Client: What chemical problem does this site on S-adenosylmethionine decarboxylase proenzyme, from Pseudomonadota, pose for a minibinder?

The target sequence is: MDALVSPLGMVSDNSPSEAQSVDTHGEAKDYFVERDGVRFAGTHLIVDLWGATNLDDPAHIDSVLREAAIETGATILHGHFHHFSPNGGVSGVLVLAESHVSIHTWPERSYAALDIFVCGICNPYLAVPVLKKGFQPERVQLAEHKRGLIG

The starting binder, 72 residues long, is: GLSVKIYVNFRGIYLVEFEFDEDGGLRFIIEPNPDAKEPATNESFLDAIQWILANMDKLEAAGRRLLREARQ

Predicted structure:
């Protein structure tokens, strides 16, 4: 079933996203965050970039992903980007204090597959404009999963 | 499983397809509107993402409502 929705008016409300702790005194620190009545460990964003460019340069990819991770609010610990050949794809990962960002590129198909997993206080959607700028895709597809969802 | 789609025309610049499934999965496809009278720029793309973020709760609520109606 499909429905059309008229564009909503834009309201500029720059309220910062703030984690709401679960008030469970005496419990272990492994409690999930709660947002809008839902408890979960983190948000996992699957990103497909179609018609993208700059996919065969590991230094560029490293730089773009680091900027993207910072925009989500995450803290970067380590990164590694493997270039399969001078004209080949790149497989890379950033290890974050709370999770990770990964990428695999197919320059010959102008395609990049990314996943962005960040803790509940971080916002992975803020990475997307950075990826758009860095890779110039014609089409962006996003899929979100709340990981560790308690329902 | 069952899913519903919501289409948004963001300022005539982007066509956004929001898909919500009964397992709570969310998918967005964001692409330039081929009939746009304004160009799709990096700035307008950021505006579209920020609009999605600002309206995420409303979009999810609409998706849940449409899923309930489709199950009837």
């Amino acid at each position: 079933m499909d429905a059309l929705v008229s564009p909503l008016g834009m309201v500029s409300d720059n309220s910062p996203s703030e984690a709401q702790s679960v008030d469970t005194h005496g419990e272990a620190k492994d409690y999930f965050v709660e947002r809008d009545g839902v408890r979960f460990a983190g948000t996992h964003l699957i990103v497909d970039l179609w018609g993208a460019t700059n996919l065969d340069d590991p230094a560029h990819i490293d730089s773009v992903l680091r900027e993207a991770a910072i925009e989500t609010g995450a803290t970067i610990l380590h990164g590694h980007f493997h270039h399969f050949s001078p004209n080949g794809g790149v497989s890379g990962v950033l290890v974050l204090a709370e999770s990770h960002v990964s990428i695999h590129t197919w320059p010959e198909r102008s395609y990049a597959a990314l996943d962005i997993f960040v803790c509940g206080i971080c916002n992975p959607y803020l990475a997307v404009p950075v990826l758009k700028k860095g890779f110039q895709p014609e089409r962006v597809q996003l899929a979100e999963h709340k990981r560790g969802l308690i329902g | 499983g069952l899913s519903v789609k919501i289409y948004v025309n963001f300022r005539g610049i982007y066509l956004v397809e929001f898909e919500f499934d009964e397992d709570g999965g969310l998918r967005f496809i964001i692409e330039p509107n081929p009939d746009a009278k304004e160009p799709a720029t990096n700035e307008s793309f950021l505006d579209a993402i920020q609009w999605i973020l600002a309206n995420m709760d409303k979009l999810e609520a609409a998706g849940r409502r449409l899923l309930r109606e489709a199950r009837q």

Consultant: The site combines an open strand edge, which offers backbone hydrogen bonds, with a partly nonpolar helix, and charges of both signs surround them. The binder pairs its third strand with that edge and lays its helix alongside. All structures and outcomes here are computed, and none has experimental support.

Client: Binder Glu60 sits near target Glu144. Which way does affinity move with glutamate 60 to arginine?

Consultant: Upward, in the prediction. Arg60 forms a salt bridge with Glu144, and the binder shifts. Replacing repulsion with attraction probably outweighs the nearby positive charge of target Lys146. This mutant becomes the parent sequence, the best so far and the basis for further substitutions.

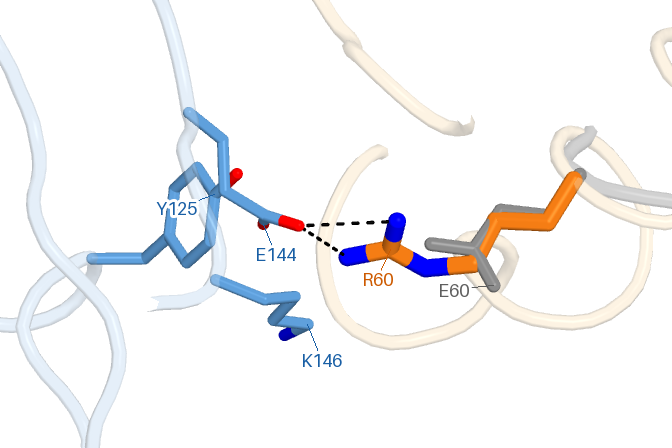
Glutamate 60 to arginine, with the old side chain gray, the new one orange, and target Tyr125, Glu144 and Lys146 blue. The close-ups each come from a single predicted structure, whose polar contacts are dashed; the text goes by what most predictions agree on, which may be fewer bonds.

Client: Binder Asn42 grazes target Lys132, Lys133 and Gln136. Asparagine 42 to tryptophan would impair recognition. True?

Consultant: True, predicted recognition suffers. Trp42 rests against Lys133, but the binder moves, perhaps to accommodate the bulky ring.

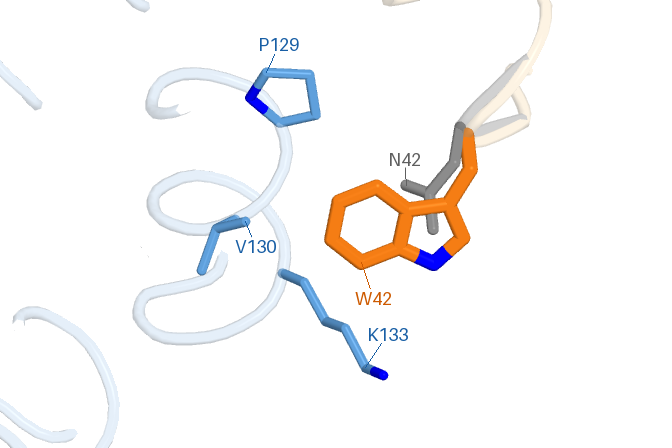
Asparagine 42 to tryptophan, beside target Pro129, Val130 and Lys133.

Client: Binder Leu26 lies against target Glu144, and their backbones hydrogen-bond. Should I expect leucine 26 to glutamate to boost binding?

Consultant: No, expect a steep decline. No reliable binding arrangement emerges. A carboxylate facing Glu144 would plausibly repel it and disturb the strand pairing.

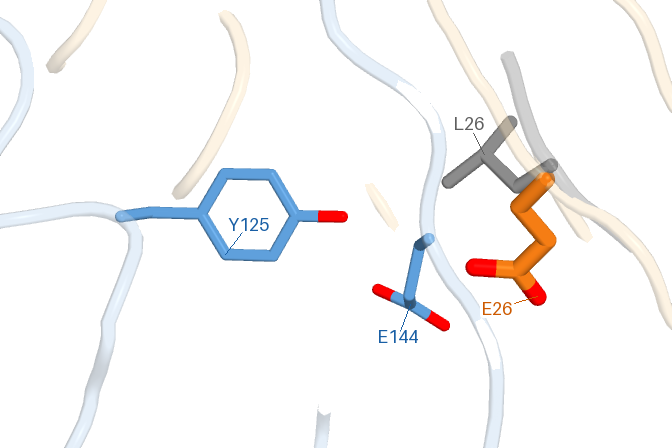
Leucine 26 to glutamate, overlaid on the parent pose near target Tyr125 and Glu144.

Client: Binder Phe28 touches target Tyr125 and Leu142, with a backbone hydrogen bond to the latter. Where does affinity go with phenylalanine 28 to histidine?

Consultant: Downward, as modelled, and the binder cannot be placed with confidence. A polar ring probably suits these largely nonpolar neighbours poorly.

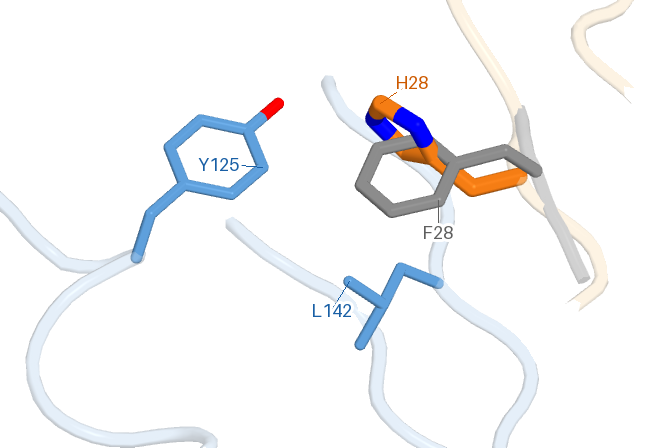
Phenylalanine 28 to histidine, overlaid on the parent pose near target Tyr125 and Leu142.

Client: At that same spot, phenylalanine 28 to leucine would impair recognition. True?

Consultant: Not true; predicted recognition improves greatly. Leu28 keeps the hydrogen bond and packing with target Leu142, though it gives up Tyr125. A smaller side chain that remains nonpolar may let the binder settle better. Leu28 joins Arg60 in the parent sequence.

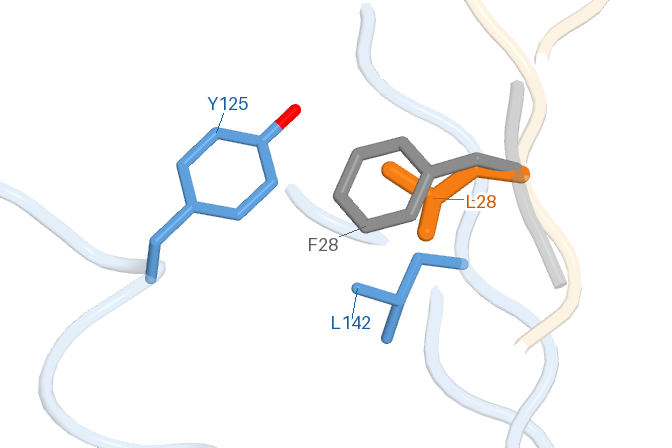
Phenylalanine 28 to leucine, with target Tyr125 and Leu142.

Client: Binder Leu53 rests on target Tyr125 and Leu126. Should I expect a boost from leucine 53 to glutamine?

Consultant: No, expect a decline. Gln53 keeps Tyr125 and hydrogen-bonds to target Asn123, but loses Leu126, while binder Leu26 stops packing against target Glu144. The new bond apparently cannot repay the lost packing.

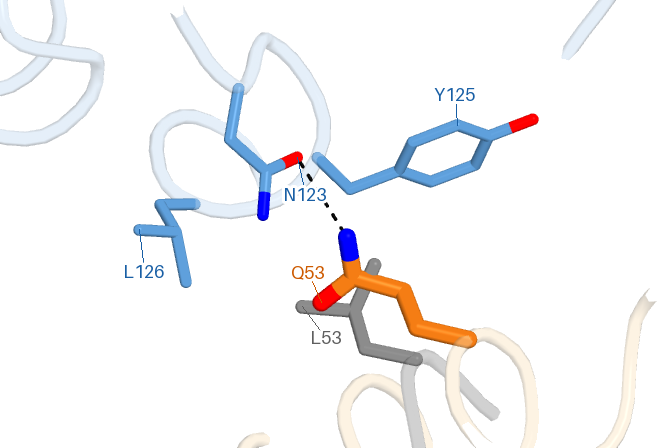
Leucine 53 to glutamine, with target Asn123, Tyr125 and Leu126.

Client: Binder Trp51 has no consistent target contact. Which way does affinity move with tryptophan 51 to histidine?

Consultant: Downward, by prediction, although His51 meets target Met10 in a shifted pose. The larger ring may support the binder's own fold, so an added contact need not be a gain.

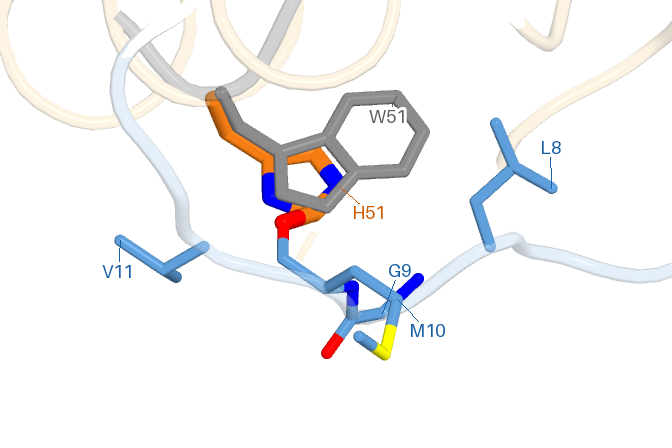
Tryptophan 51 to histidine, near target Leu8, Gly9, Met10 and Val11.

Client: Binder Lys58 also lacks a regular partner on the target. Lysine 58 to glutamate would impair recognition. True?

Consultant: Not true; computed recognition stays about level. The pose changes, but Glu58 only brushes target Asn14, so its charge probably matters little. The parent sequence keeps lysine.

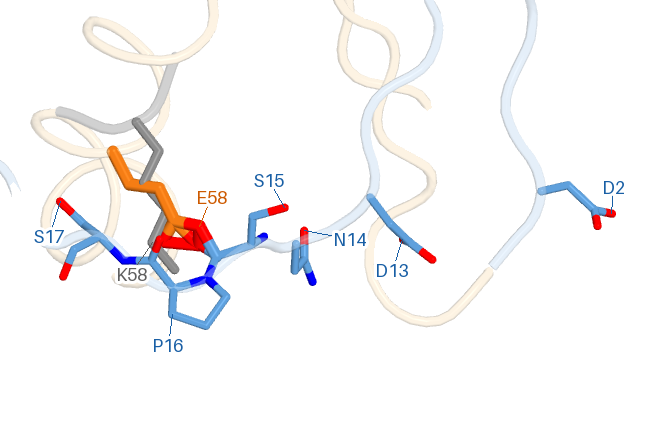
Lysine 58 to glutamate, near target Asp13, Asn14 and Ser15.

Client: In the current parent sequence, Asn42 leans on target Lys133 and hydrogen-bonds to Gln136. Should asparagine 42 to tyrosine boost binding?

Consultant: No, expect a decline. Tyr42 lies against target Pro129 and Lys133, but the hydrogen bond disappears. Together with the tryptophan result, this suggests that a small polar residue fits better than an aromatic one.

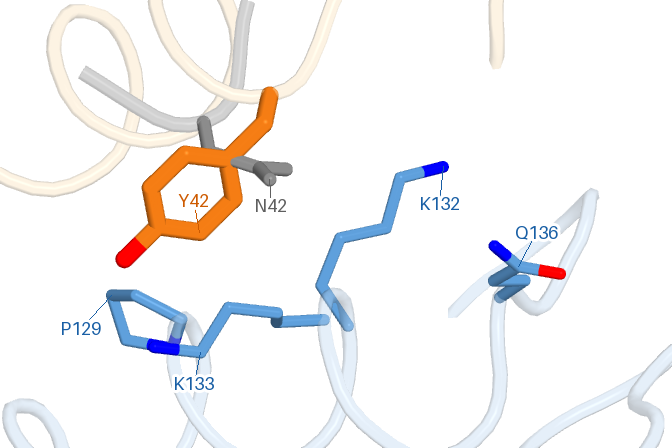
Asparagine 42 to tyrosine, with target Pro129, Lys132, Lys133 and Gln136.

Client: Val8, in the binder's first strand, makes no lasting target contact. Where does affinity go with valine 8 to tryptophan?

Consultant: Sharply downward, as modelled. Trp8 finds no partner either, and binder Asn42 loses its packing against target Lys133. The extra bulk may distort the binder and affect the interface indirectly.

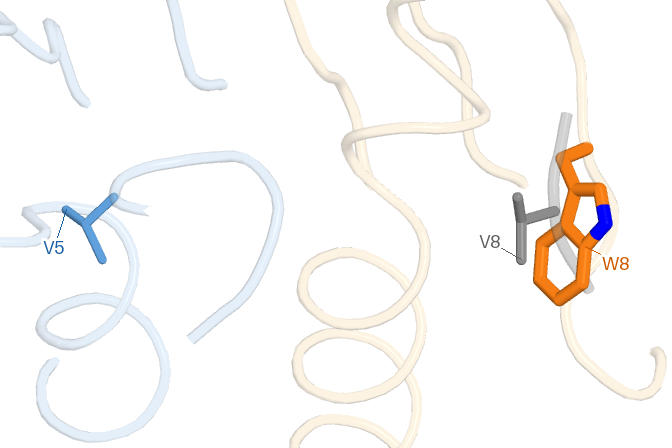
Valine 8 to tryptophan, with target Val5.

Client: Binder Leu59 has no steady hold on the target. Leucine 59 to tyrosine would impair recognition. True?

Consultant: True, according to the prediction. The binder shifts, while Tyr59 gains no regular contact. The contacts do not explain this loss.

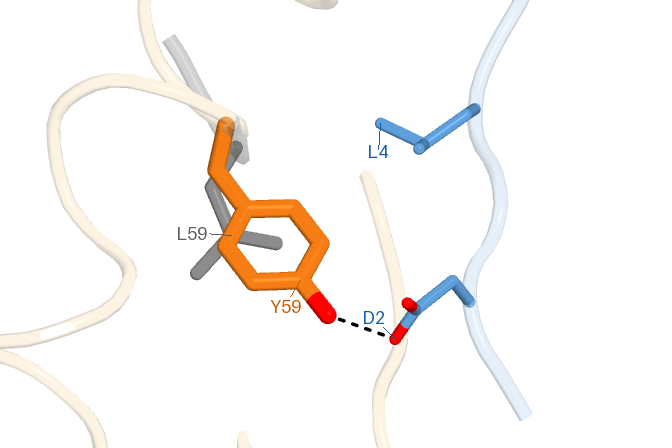
Leucine 59 to tyrosine, with target Asp2 and Leu4.

Client: Binder Phe45 nestles among target Val128, Pro129, Lys132 and Val140. Should I expect phenylalanine 45 to tryptophan to boost binding?

Consultant: No, expect a large decline. Trp45 keeps the other neighbours but loses Pro129, and binder Asn42 comes off target Lys133. The space between the target's helix and strand seems too tight for the larger ring.

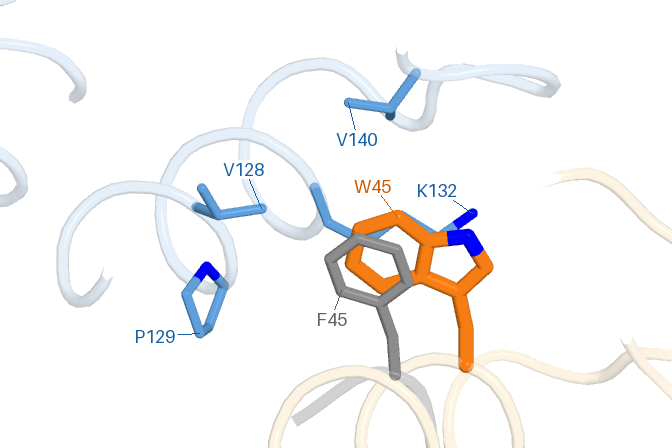
Phenylalanine 45 to tryptophan, among target Val128, Pro129, Lys132 and Val140.

Client: Starting from those same contacts, which way does affinity move with phenylalanine 45 to glutamate?

Consultant: Far downward in the prediction, with no dependable pose. Glutamate probably removes the ring's packing and forces a charge into a mostly nonpolar spot. Both size and chemistry appear to matter here.

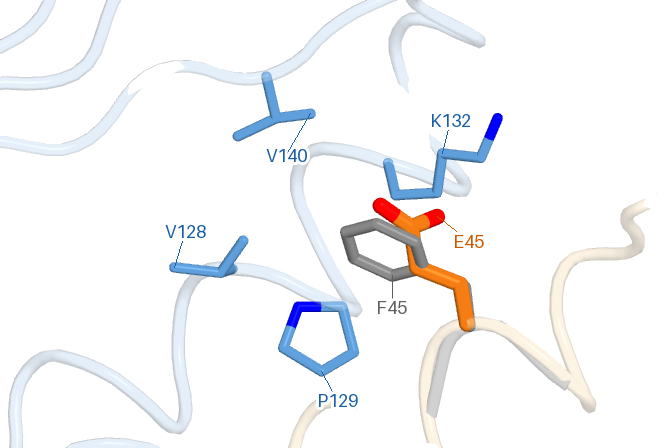
Phenylalanine 45 to glutamate, overlaid on the parent pose among target Val128, Pro129, Lys132 and Val140.

Client: Binder Arg60 pairs with target Glu144, near Lys146. Arginine 60 to glycine would impair recognition. True?

Consultant: True, predicted recognition is badly impaired. Gly60 has no side chain to reach the target, so the salt bridge goes. Glycine's flexibility may also destabilize the binder's helix.

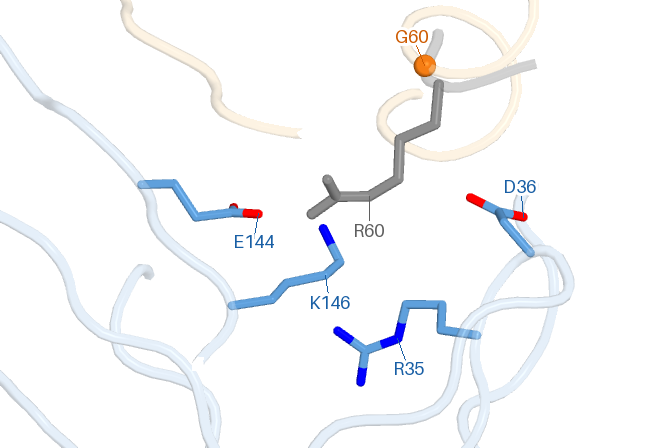
Arginine 60 to glycine, with target Arg35, Asp36, Glu144 and Lys146.

Client: Back at binder Leu59, which lacks a target partner, should leucine 59 to lysine boost binding?

Consultant: No, expect a steep drop. Lys59 gains no partner, and packing is lost between binder Ile29 and target Arg139, and between binder Asn42 and target Lys133. Since tyrosine also fares worse, leucine may help hold the binder's own core together.

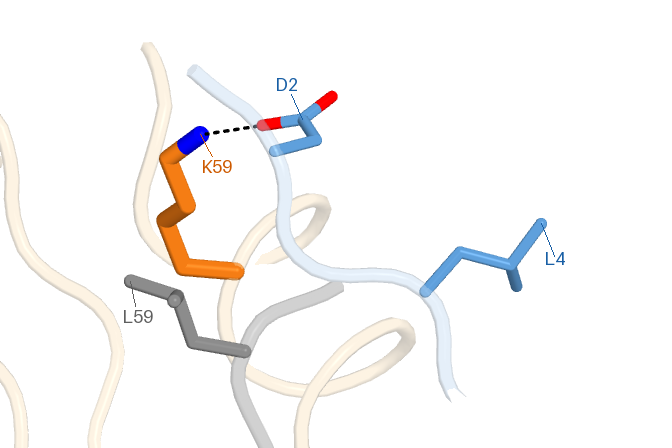
Leucine 59 to lysine, with target Asp2 and Leu4.

Client: Binder Arg64 just reaches target Asp36. Where does affinity go with arginine 64 to tryptophan?

Consultant: Nowhere much; predicted affinity stays put. The pose shifts and Trp64 makes no consistent contact, suggesting that the fleeting touch contributes little. The parent sequence keeps arginine.

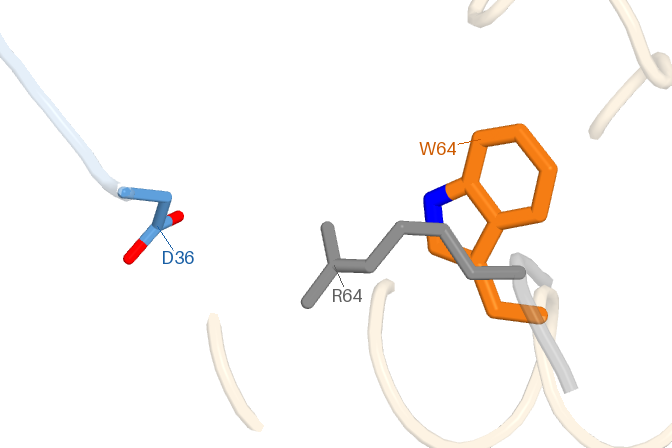
Arginine 64 to tryptophan, with target Asp36.

Client: Binder Ile30 shares a backbone hydrogen bond with target Val140. Isoleucine 30 to valine would impair recognition. True?

Consultant: True, and the computed loss is large. The bond survives, but the binder moves and its Ile49 loses target Val128. The one missing carbon may help brace the binder's helix against its sheet.

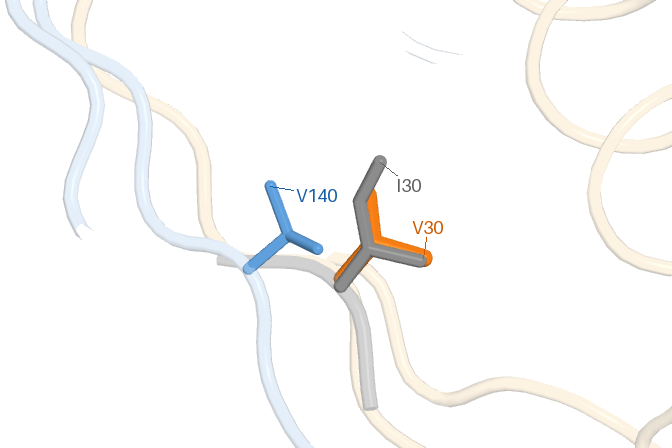
Isoleucine 30 to valine, beside target Val140.

Client: Binder Asp57 lies close to target Asp36. Should I expect aspartate 57 to alanine to boost binding?

Consultant: Yes, a boost is predicted. Ala57 merely grazes target Asn14 in an adjusted pose, so the gain probably comes from relieving repulsion, perhaps aided by alanine's preference for helices. Ala57 enters the parent sequence.

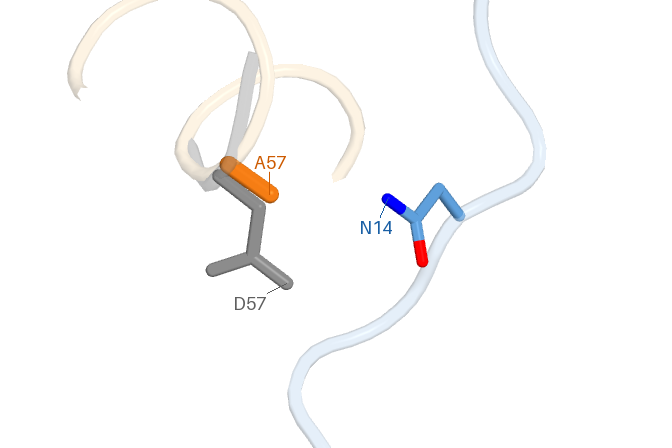
Aspartate 57 to alanine, with target Asn14.

Client: Binder Leu28 packs against target Leu142 and bonds to its backbone. Which way does affinity move with leucine 28 to isoleucine?

Consultant: Upward, as modelled. Ile28 keeps both interactions and regains target Tyr125. Its branching near the backbone favors strands, and it seems to reach Tyr125 without phenylalanine's bulk. This substitution is carried forward.

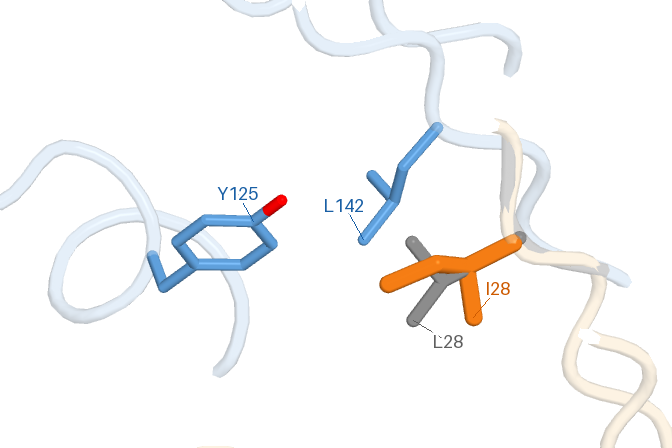
Leucine 28 to isoleucine, with target Tyr125 and Leu142.

Client: Which design is best overall?

Consultant: The one combining phenylalanine 28 to isoleucine, aspartate 57 to alanine and glutamate 60 to arginine. Its interface is confidently modelled, and its predicted binding is far better than the starting binder's.

Its sequence is: GLSVKIYVNFRGIYLVEFEFDEDGGLRIIIEPNPDAKEPATNESFLDAIQWILANMAKLRAAGRRLLREARQ

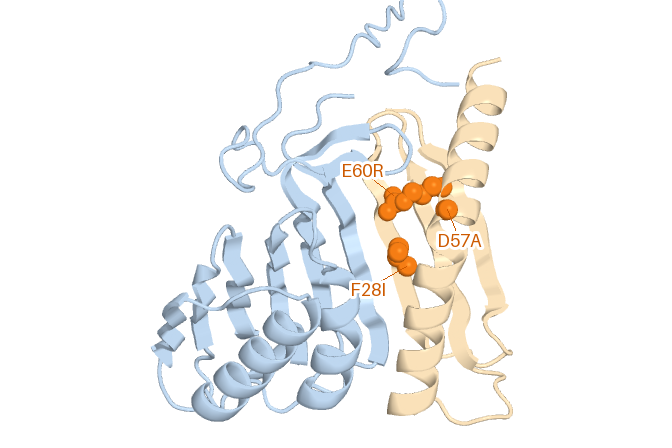
The whole final complex, with the target pale blue, the binder pale orange and the side chains that differ from the start as orange spheres.

Client: So what does this target want from a binder?

Consultant: The predictions favor a strand whose positions 26, 28 and 30 pair with the backbones of target Glu144, Leu142 and Val140. Their side chains do best when nonpolar and closely fitted: leucine at 26, and isoleucine at 28 and 30.

On the binder's helix, they favor phenylalanine at 45, between target Val128, Pro129 and Val140, leucine at 53 against target Tyr125, and a small polar asparagine at 42 near target Gln136. Binder Leu46, Ile49 and Met56 extend the packing, though no mutant tests them. A positive residue at 60 complements target Glu144, and neutral alanine is preferred to aspartate at 57.

They disfavor acids facing target Glu144 or Asp36, polar replacements in the nonpolar patch, and oversized rings at binder positions 42 and 45. They also favor keeping binder Val8, Trp51 and Leu59, which make no steady target contact but may maintain the shape that the interface needs.